# Side-chain swaps in a minibinder against peptidase M14

The target was peptidase M14 from Enterobacterales, possibly a single domain of the protein. The site was a mostly helical surface with adjoining loops, presenting hydrophobic patches among polar and charged side chains.

Target sequence: MATEWVDVADNAVKIGLGSVLTILGGYLTLKLSQRHELRKEALIQQRKDFDVKAGRYIDFLSSSRMMMQKYMISPFRPDGEDYIEYTRLHETVSLMTTNHVMRQLAFDAYLAVSQACLMGTADRDEKAPVRAAAEKAVSQFQANANDELRCEKEVIERMNKKNTWKFWRR

Starting binder, 86 residues: DVSLSDMSDEEIEEFAKEILEEFLEVLKAEGIDLSSVDVKKLFKFILKSLKALAKRGPGSEDEARRILRIFLRQIIKHFKRNQEDQ

A model of the two together, with the target as the first chain:
Amino acid sequence: MATEWVDVADNAVKIGLGSVLTILGGYLTLKLSQRHELRKEALIQQRKDFDVKAGRYIDFLSSSRMMMQKYMISPFRPDGEDYIEYTRLHETVSLMTTNHVMRQLAFDAYLAVSQACLMGTADRDEKAPVRAAAEKAVSQFQANANDELRCEKEVIERMNKKNTWKFWRR
Amino acid sequence: DVSLSDMSDEEIEEFAKEILEEFLEVLKAEGIDLSSVDVKKLFKFILKSLKALAKRGPGSEDEARRILRIFLRQIIKHFKRNQEDQ
Repeated sequence: MATEWVDVADNAVKIGLGSVLTILGGYLTLKLSQRHELRKEALIQQRKDFDVKAGRYIDFLSSSRMMMQKYMISPFRPDGEDYIEYTRLHETVSLMTTNHVMRQLAFDAYLAVSQACLMGTADRDEKAPVRAAAEKAVSQFQANANDELRCEKEVIERMNKKNTWKFWRR
Repeated sequence: DVSLSDMSDEEIEEFAKEILEEFLEVLKAEGIDLSSVDVKKLFKFILKSLKALAKRGPGSEDEARRILRIFLRQIIKHFKRNQEDQ
């Protein structure tokens, strides 16, 4: 009788301790899984934001070159749909970047291309330096955009590897 | 009223100074710190733009102001964005 009560109490403590450890283990497992899923969702959003930014940089570059080609032989039309869209692309790029250098380069390219458009029907000798300055400004933006996008892609790839590694180790 | 193509280089330069002063007043009214503005670079941009407009045909002073105002809006947005980041 006394030994049975000690054994019952001991078994109850062991069962109770085991239940607590199981609940804590389940809780910790759930918390780690939730954290992993939240990081995975954040990574997906970062990749999506990266793709959108890269697309807008490409659109701005393409439009920059199109403006210089079109208005090489045509009188500049600032109310033309293509130039209005070019202005909108510049605004989009300016809002998307938090990098002061990139914002300045986009602005410099936009103004230089716009000035080249104004010169479009001028004599070859008069417009050559203005067009050269525009090509330089566009090229500087492109080079720095490529560097920025490459660096951001590498950061996203490192975060994906870290998230996958931590998950599988557990 | 006055055609830019009829203006002398001195008259175009003086007109560029008038536009620059107008631009600077607008930038100041928009709350932009003028100490951060490269005034010489802005003046050169305005002057080159006016010379380009003068060579493309009969453009008026009012038309030149209208076109340059399009660029001014982008200049204002650029400086405001820079100040927001600081």

All structures and outcomes here came from computational prediction, so real binding may differ.

The binder met the site with its second and third helices. Each variant applied several swaps to the best design so far and was compared with it, so no outcome could be assigned to one swap alone.

## p.Lys41Ile, p.Phe45Lys and p.Lys48Arg

This variant ranked lower than the starting design. In helix 2, Ile41 gave up the lysine's salt bridge to target Asp108, while Arg48 reached beyond target Gln115 to Val130. Lys45 kept the phenylalanine's contacts with target Leu111 and Gln115, but a charged chain was probably a poorer neighbor for leucine.

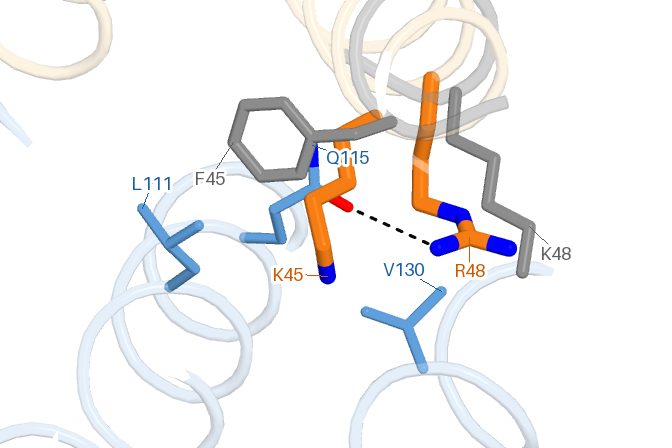
Swaps p.Phe45Lys and p.Lys48Arg near target Leu111, Gln115 and Val130, with old side chains gray, new ones orange and target residues blue. Here and below, any dashes link polar atoms that lie close in one sampled model; the text counts only contacts that most of the models share.

## p.Ser49Arg, p.Gln74Asn and p.Ile75Ser

The predicted effect was strongly negative, and the binder could not be placed reliably. Ser49 had hydrogen-bonded to target Gln115. In helix 3, Gln74 had hydrogen-bonded to target His90 and Glu91, and Ile75 had rested against target Phe107. Arginine may have crowded the first position, asparagine fallen short at the second, and serine left the aromatic ring uncovered.

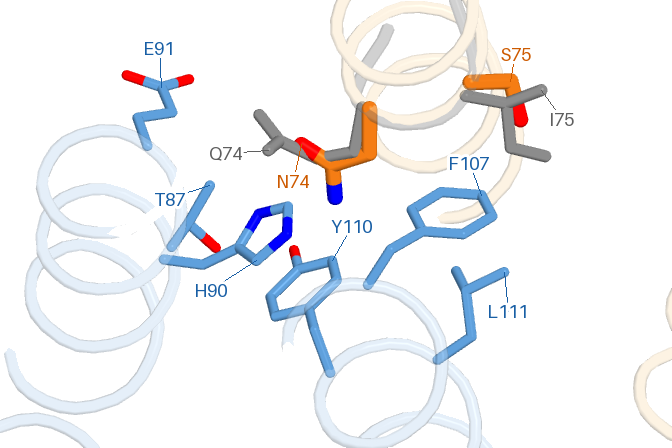
Swaps p.Gln74Asn and p.Ile75Ser, overlaid on the earlier pose, near target Thr87, His90, Glu91, Phe107, Tyr110 and Leu111.

## p.Lys48Asn, p.Pro58Asp and p.Gln74Glu

This variant ranked higher and became the best design so far. Glu74 retained the hydrogen bond to target His90, but lost the one to Glu91 and brought a like charge near it. Asn48 only grazed target Gln115, and loop position 58 made no lasting contact before or after. Binder Arg66 gained a salt bridge to target Asp79, though it also approached the positive target Arg77. These mixed changes did not clearly explain the gain.

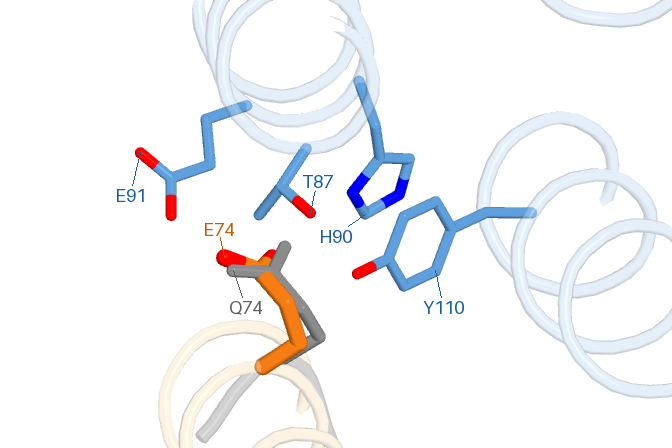
Swap p.Gln74Glu beside target Thr87, His90, Glu91 and Tyr110.

## p.Asn48Glu, p.Ser49Asn and p.Arg56Ala

Predicted affinity was much lower. Position 48 remained peripheral, but helix 2 lost hydrogen bonding elsewhere. Asn49 leaned on target Leu118 instead of bonding to Gln115, and Ala56 could not replace the arginine's bond to the backbone of target Phe76. As arginine at 49 had also accompanied a setback, that position may have needed a small side chain.

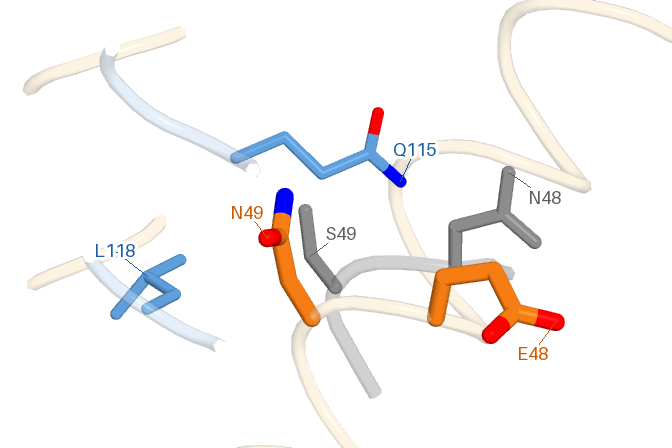
Swaps p.Ser49Asn and p.Asn48Glu near target Gln115 and Leu118.

## p.Ala52Lys, p.Ile67Leu and p.Arg81Glu

The combination was computed to be highly unfavorable and gave no dependable binding arrangement. Lysine introduced charge where Ala52 had met the hydrophobic target residues Leu118 and Met119. Leucine reshaped a side chain that had touched target Pro78. In helix 3, glutamate replaced an arginine hydrogen-bonded to target Ser94, and may have been repelled by nearby target Glu91.

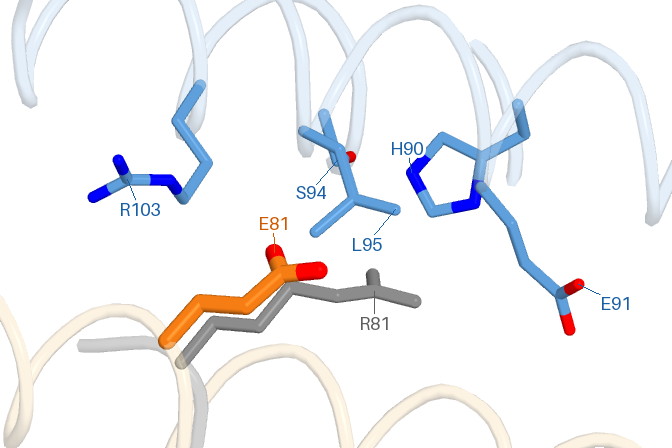
Swap p.Arg81Glu near target His90, Glu91, Ser94, Leu95 and Arg103.

## p.Arg66Ile, p.Glu74Tyr and p.Lys77Leu

This variant ranked far lower. Ile66 and Leu77 removed salt bridges to target Asp79 and Glu91, respectively, while Tyr74 lost the hydrogen bond to target His90 and the contact with Tyr110. Binder Arg81 now paired with target Glu91, apparently too little compensation for stripping polar partners from helix 3.

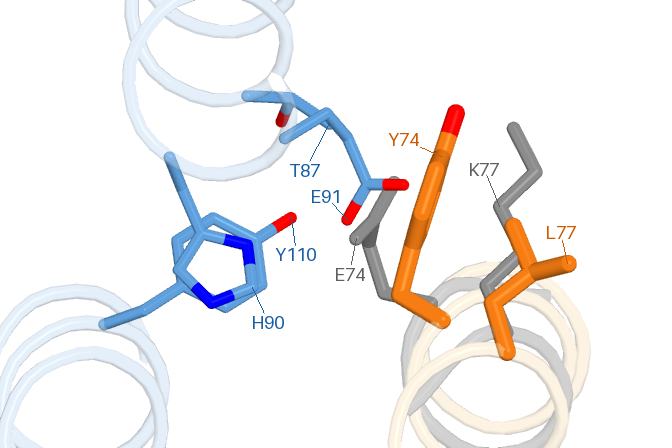
Swaps p.Glu74Tyr and p.Lys77Leu near target Thr87, His90, Glu91 and Tyr110.

## p.Arg66Gln, p.Glu74Arg and p.Arg81Trp

The predicted effect was negative. Gln66 lost the salt bridge to target Asp79. Arg74 might have been expected to pair with target Glu91, yet it formed no such bridge and gave up the bond to His90. Trp81 covered target Glu91, Ser94, Leu95 and Arg103 without hydrogen-bonding to Ser94, suggesting that bulk was a poor substitute for polar pairing.

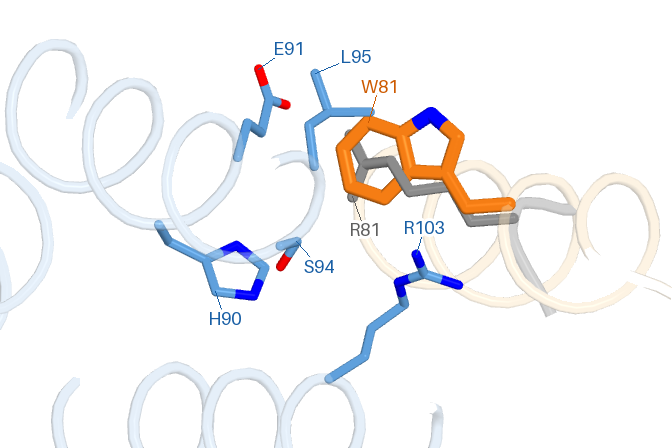
Swap p.Arg81Trp against target His90, Glu91, Ser94, Leu95 and Arg103.

## p.Lys55Tyr, p.Arg56Thr and p.Glu74Tyr

Modelled affinity fell sharply. Tyr55 lay against target Ala122 and Glu126 but lacked the lysine's salt bridge to the latter. Thr56 lost the bond to the target Phe76 backbone. Tyr74 touched only target Thr87, again suggesting that its ring fitted this polar spot poorly.

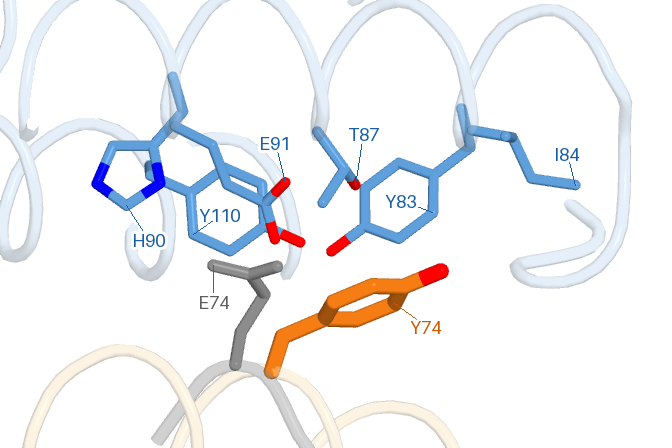
Swap p.Glu74Tyr near target Tyr83, Ile84, Thr87, His90, Glu91 and Tyr110.

## p.Asn48Ser, p.Arg56Gln and p.Glu74Gln

The ranking was essentially unchanged, and the swaps were not retained. Ser48 remained marginal, and Gln56 bonded to the backbone of target Leu118 in place of Phe76. Gln74 restored the hydrogen bond to target Glu91 while keeping His90. Glutamine and glutamate, alike in length and both able to accept a hydrogen bond, thus appeared acceptable at 74.

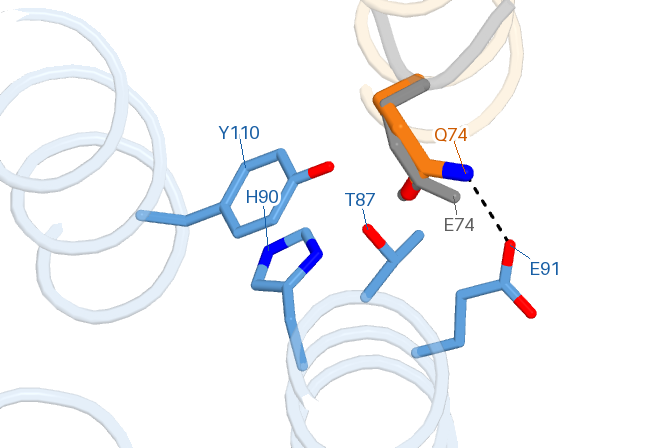
Swap p.Glu74Gln beside target Thr87, His90, Glu91 and Tyr110.

## p.Ala52Leu, p.Arg56Ser and p.Ile75Val

The predicted effect was positive, making this the best design so far. Leu52 reached target Gln115, Leu118 and Val130, plausibly burying more hydrophobic surface than alanine had. Val75 kept target Phe107 and added Leu111, while binder Ile67 and Phe71 gained contact with target Phe76. Ser56 lost the arginine's backbone hydrogen bond, showing that this bond was dispensable here.

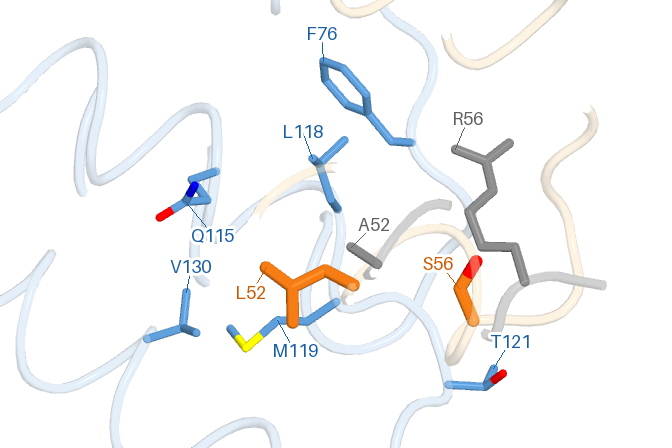
Swaps p.Ala52Leu and p.Arg56Ser near target Phe76, Gln115, Leu118, Met119, Thr121 and Val130.

## p.Phe45Ile, p.Leu53Ala and p.Arg66Trp

This variant ranked much lower, with its position on the target uncertain. Phe45 had covered target Leu111 and Gln115, and Leu53 had met target Leu118, so smaller side chains probably thinned the hydrophobic face of helix 2. Tryptophan added bulk where Arg66 had by then only skimmed target Pro78 and Asp79.

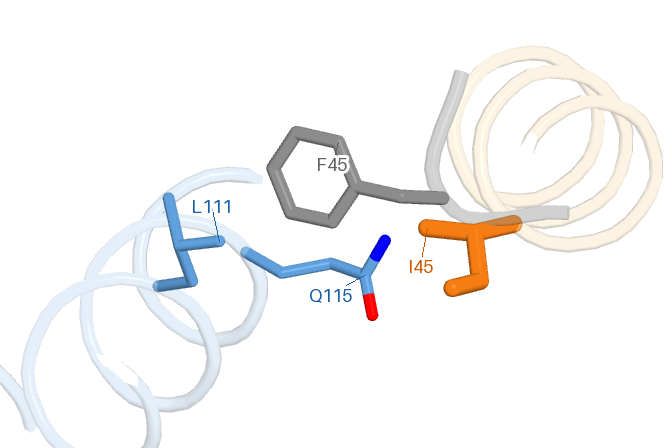
Swap p.Phe45Ile, overlaid on the earlier pose, near target Leu111 and Gln115.

## p.Lys41Leu, p.Leu52Glu and p.Glu74Lys

These swaps were computed to be strongly unfavorable, and no trustworthy complex emerged. Lys41 had been only loosely associated with target Asp108. The likelier causes were the charge of Glu52 beside target Leu118 and Val130, and the inability of Lys74 to accept a hydrogen bond from target His90.

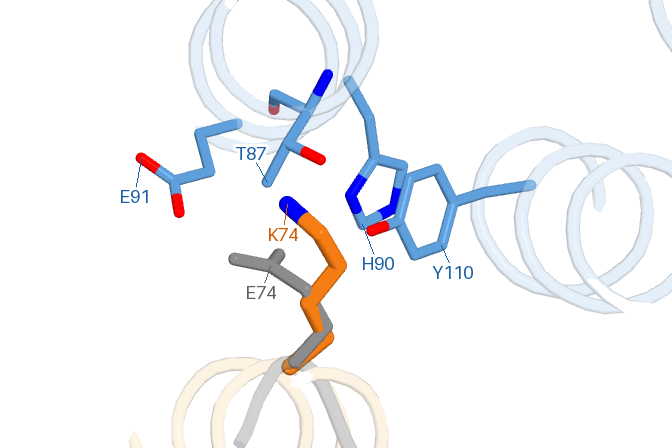
Swap p.Glu74Lys, overlaid on the earlier pose, near target Thr87, His90, Glu91 and Tyr110.

## p.Leu42Val, p.Leu53Ala and p.Lys55Ala

Predicted affinity was far lower. Position 42 stayed clear of the target, although an effect on the binder's own fold was possible. Ala55 lost the salt bridge to target Glu126. Ala53 no longer reached target Leu118, and binder Leu52 lost it too, probably leaving that hydrophobic side chain less well covered.

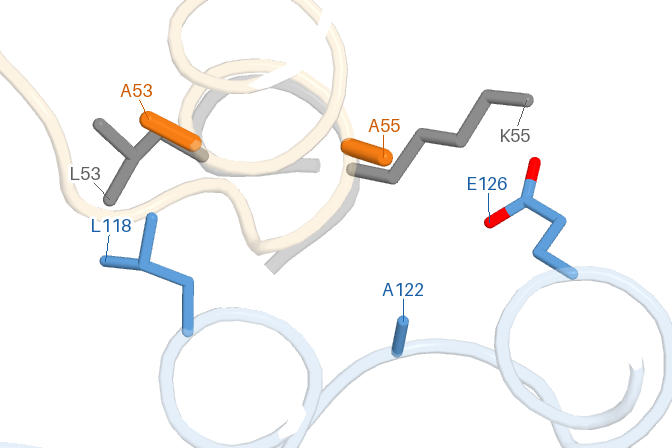
Swaps p.Lys55Ala and p.Leu53Ala near target Leu118, Ala122 and Glu126.

## p.Leu52Gln, p.Arg66Tyr and p.Asn82Tyr

The predicted effect was severely negative, leaving the binding geometry unresolved. Gln52 put a polar amide by target Leu118 and Val130, which suggested that even uncharged polarity suited this patch poorly. In helix 3, one tyrosine replaced the peripheral Arg66, and the other replaced an asparagine hydrogen-bonded to target His100.

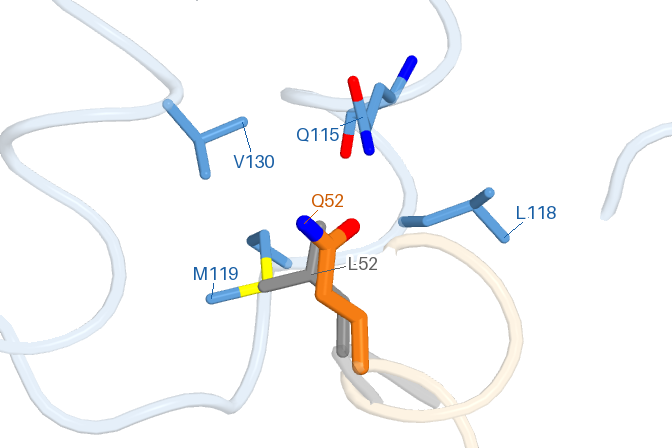
Swap p.Leu52Gln near target Gln115, Leu118, Met119 and Val130.

## p.Leu53Met, p.Gly59Tyr and p.Ile67Thr

This variant ranked higher and was retained. Met53 preserved the contact with target Leu118, and Thr67 met target Pro78 where isoleucine had met Phe76. In the binder's loop, Gly59 had made no lasting contact, whereas Tyr59 lay against target Arg77 and Leu118 and hydrogen-bonded to the Phe76 backbone. Binder Asp58 also bonded to the backbone of target Arg77. Recruiting the loop plausibly outweighed the loss of binder Phe45's backbone hydrogen bond to target Gln115.

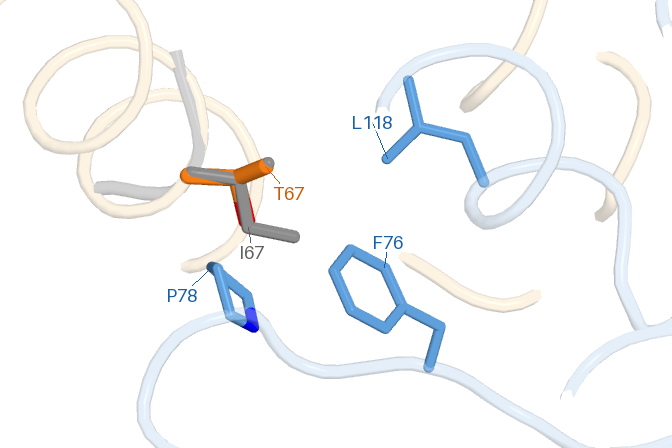
Swap p.Ile67Thr near target Phe76, Pro78 and Leu118.

## The final design and the target's preferences

That last variant was the best overall, ranking far higher than the start with a confidently predicted interface. It carried p.Lys48Asn, p.Ala52Leu, p.Leu53Met, p.Arg56Ser, p.Pro58Asp, p.Gly59Tyr, p.Ile67Thr, p.Gln74Glu and p.Ile75Val.

Final sequence: DVSLSDMSDEEIEEFAKEILEEFLEVLKAEGIDLSSVDVKKLFKFILNSLKLMAKSGDYSEDEARRTLRIFLREVIKHFKRNQEDQ

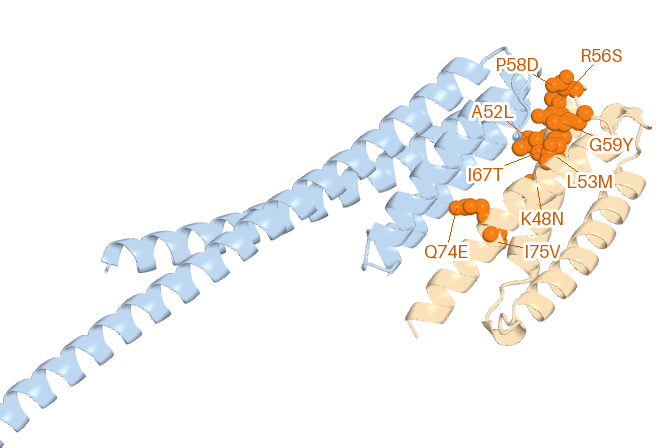
The final complex, with the target pale blue, the binder pale orange and side chains that differ from the start as orange spheres.

The predictions favored hydrophobic cover for the target surface around Phe107, Leu111, Leu118, Met119 and Val130. The binder supplied Phe45, Leu52, leucine or methionine at 53, and valine or isoleucine at 75. Its Phe71 and His78, never swapped, lay against target Tyr83 and Phe107, respectively. At the target's loop, the favored design offered Tyr59 for contact and hydrogen bonding, with Asp58 and Glu63 forming salt bridges to target Arg77.

Polar positions appeared to need matched partners: a small Ser49 for target Gln115, glutamate or glutamine at 74 for target His90, Lys77 for target Glu91, Arg81 for target Ser94, and Asn82 and Asp85 for target His100 and Arg103. With the caution that swaps always came in groups, the predictions argued against polar or charged side chains at binder position 52, alanine at 53, larger residues at 49, aromatic or positive ones at 74, and replacing Phe45, Lys55 or Arg81.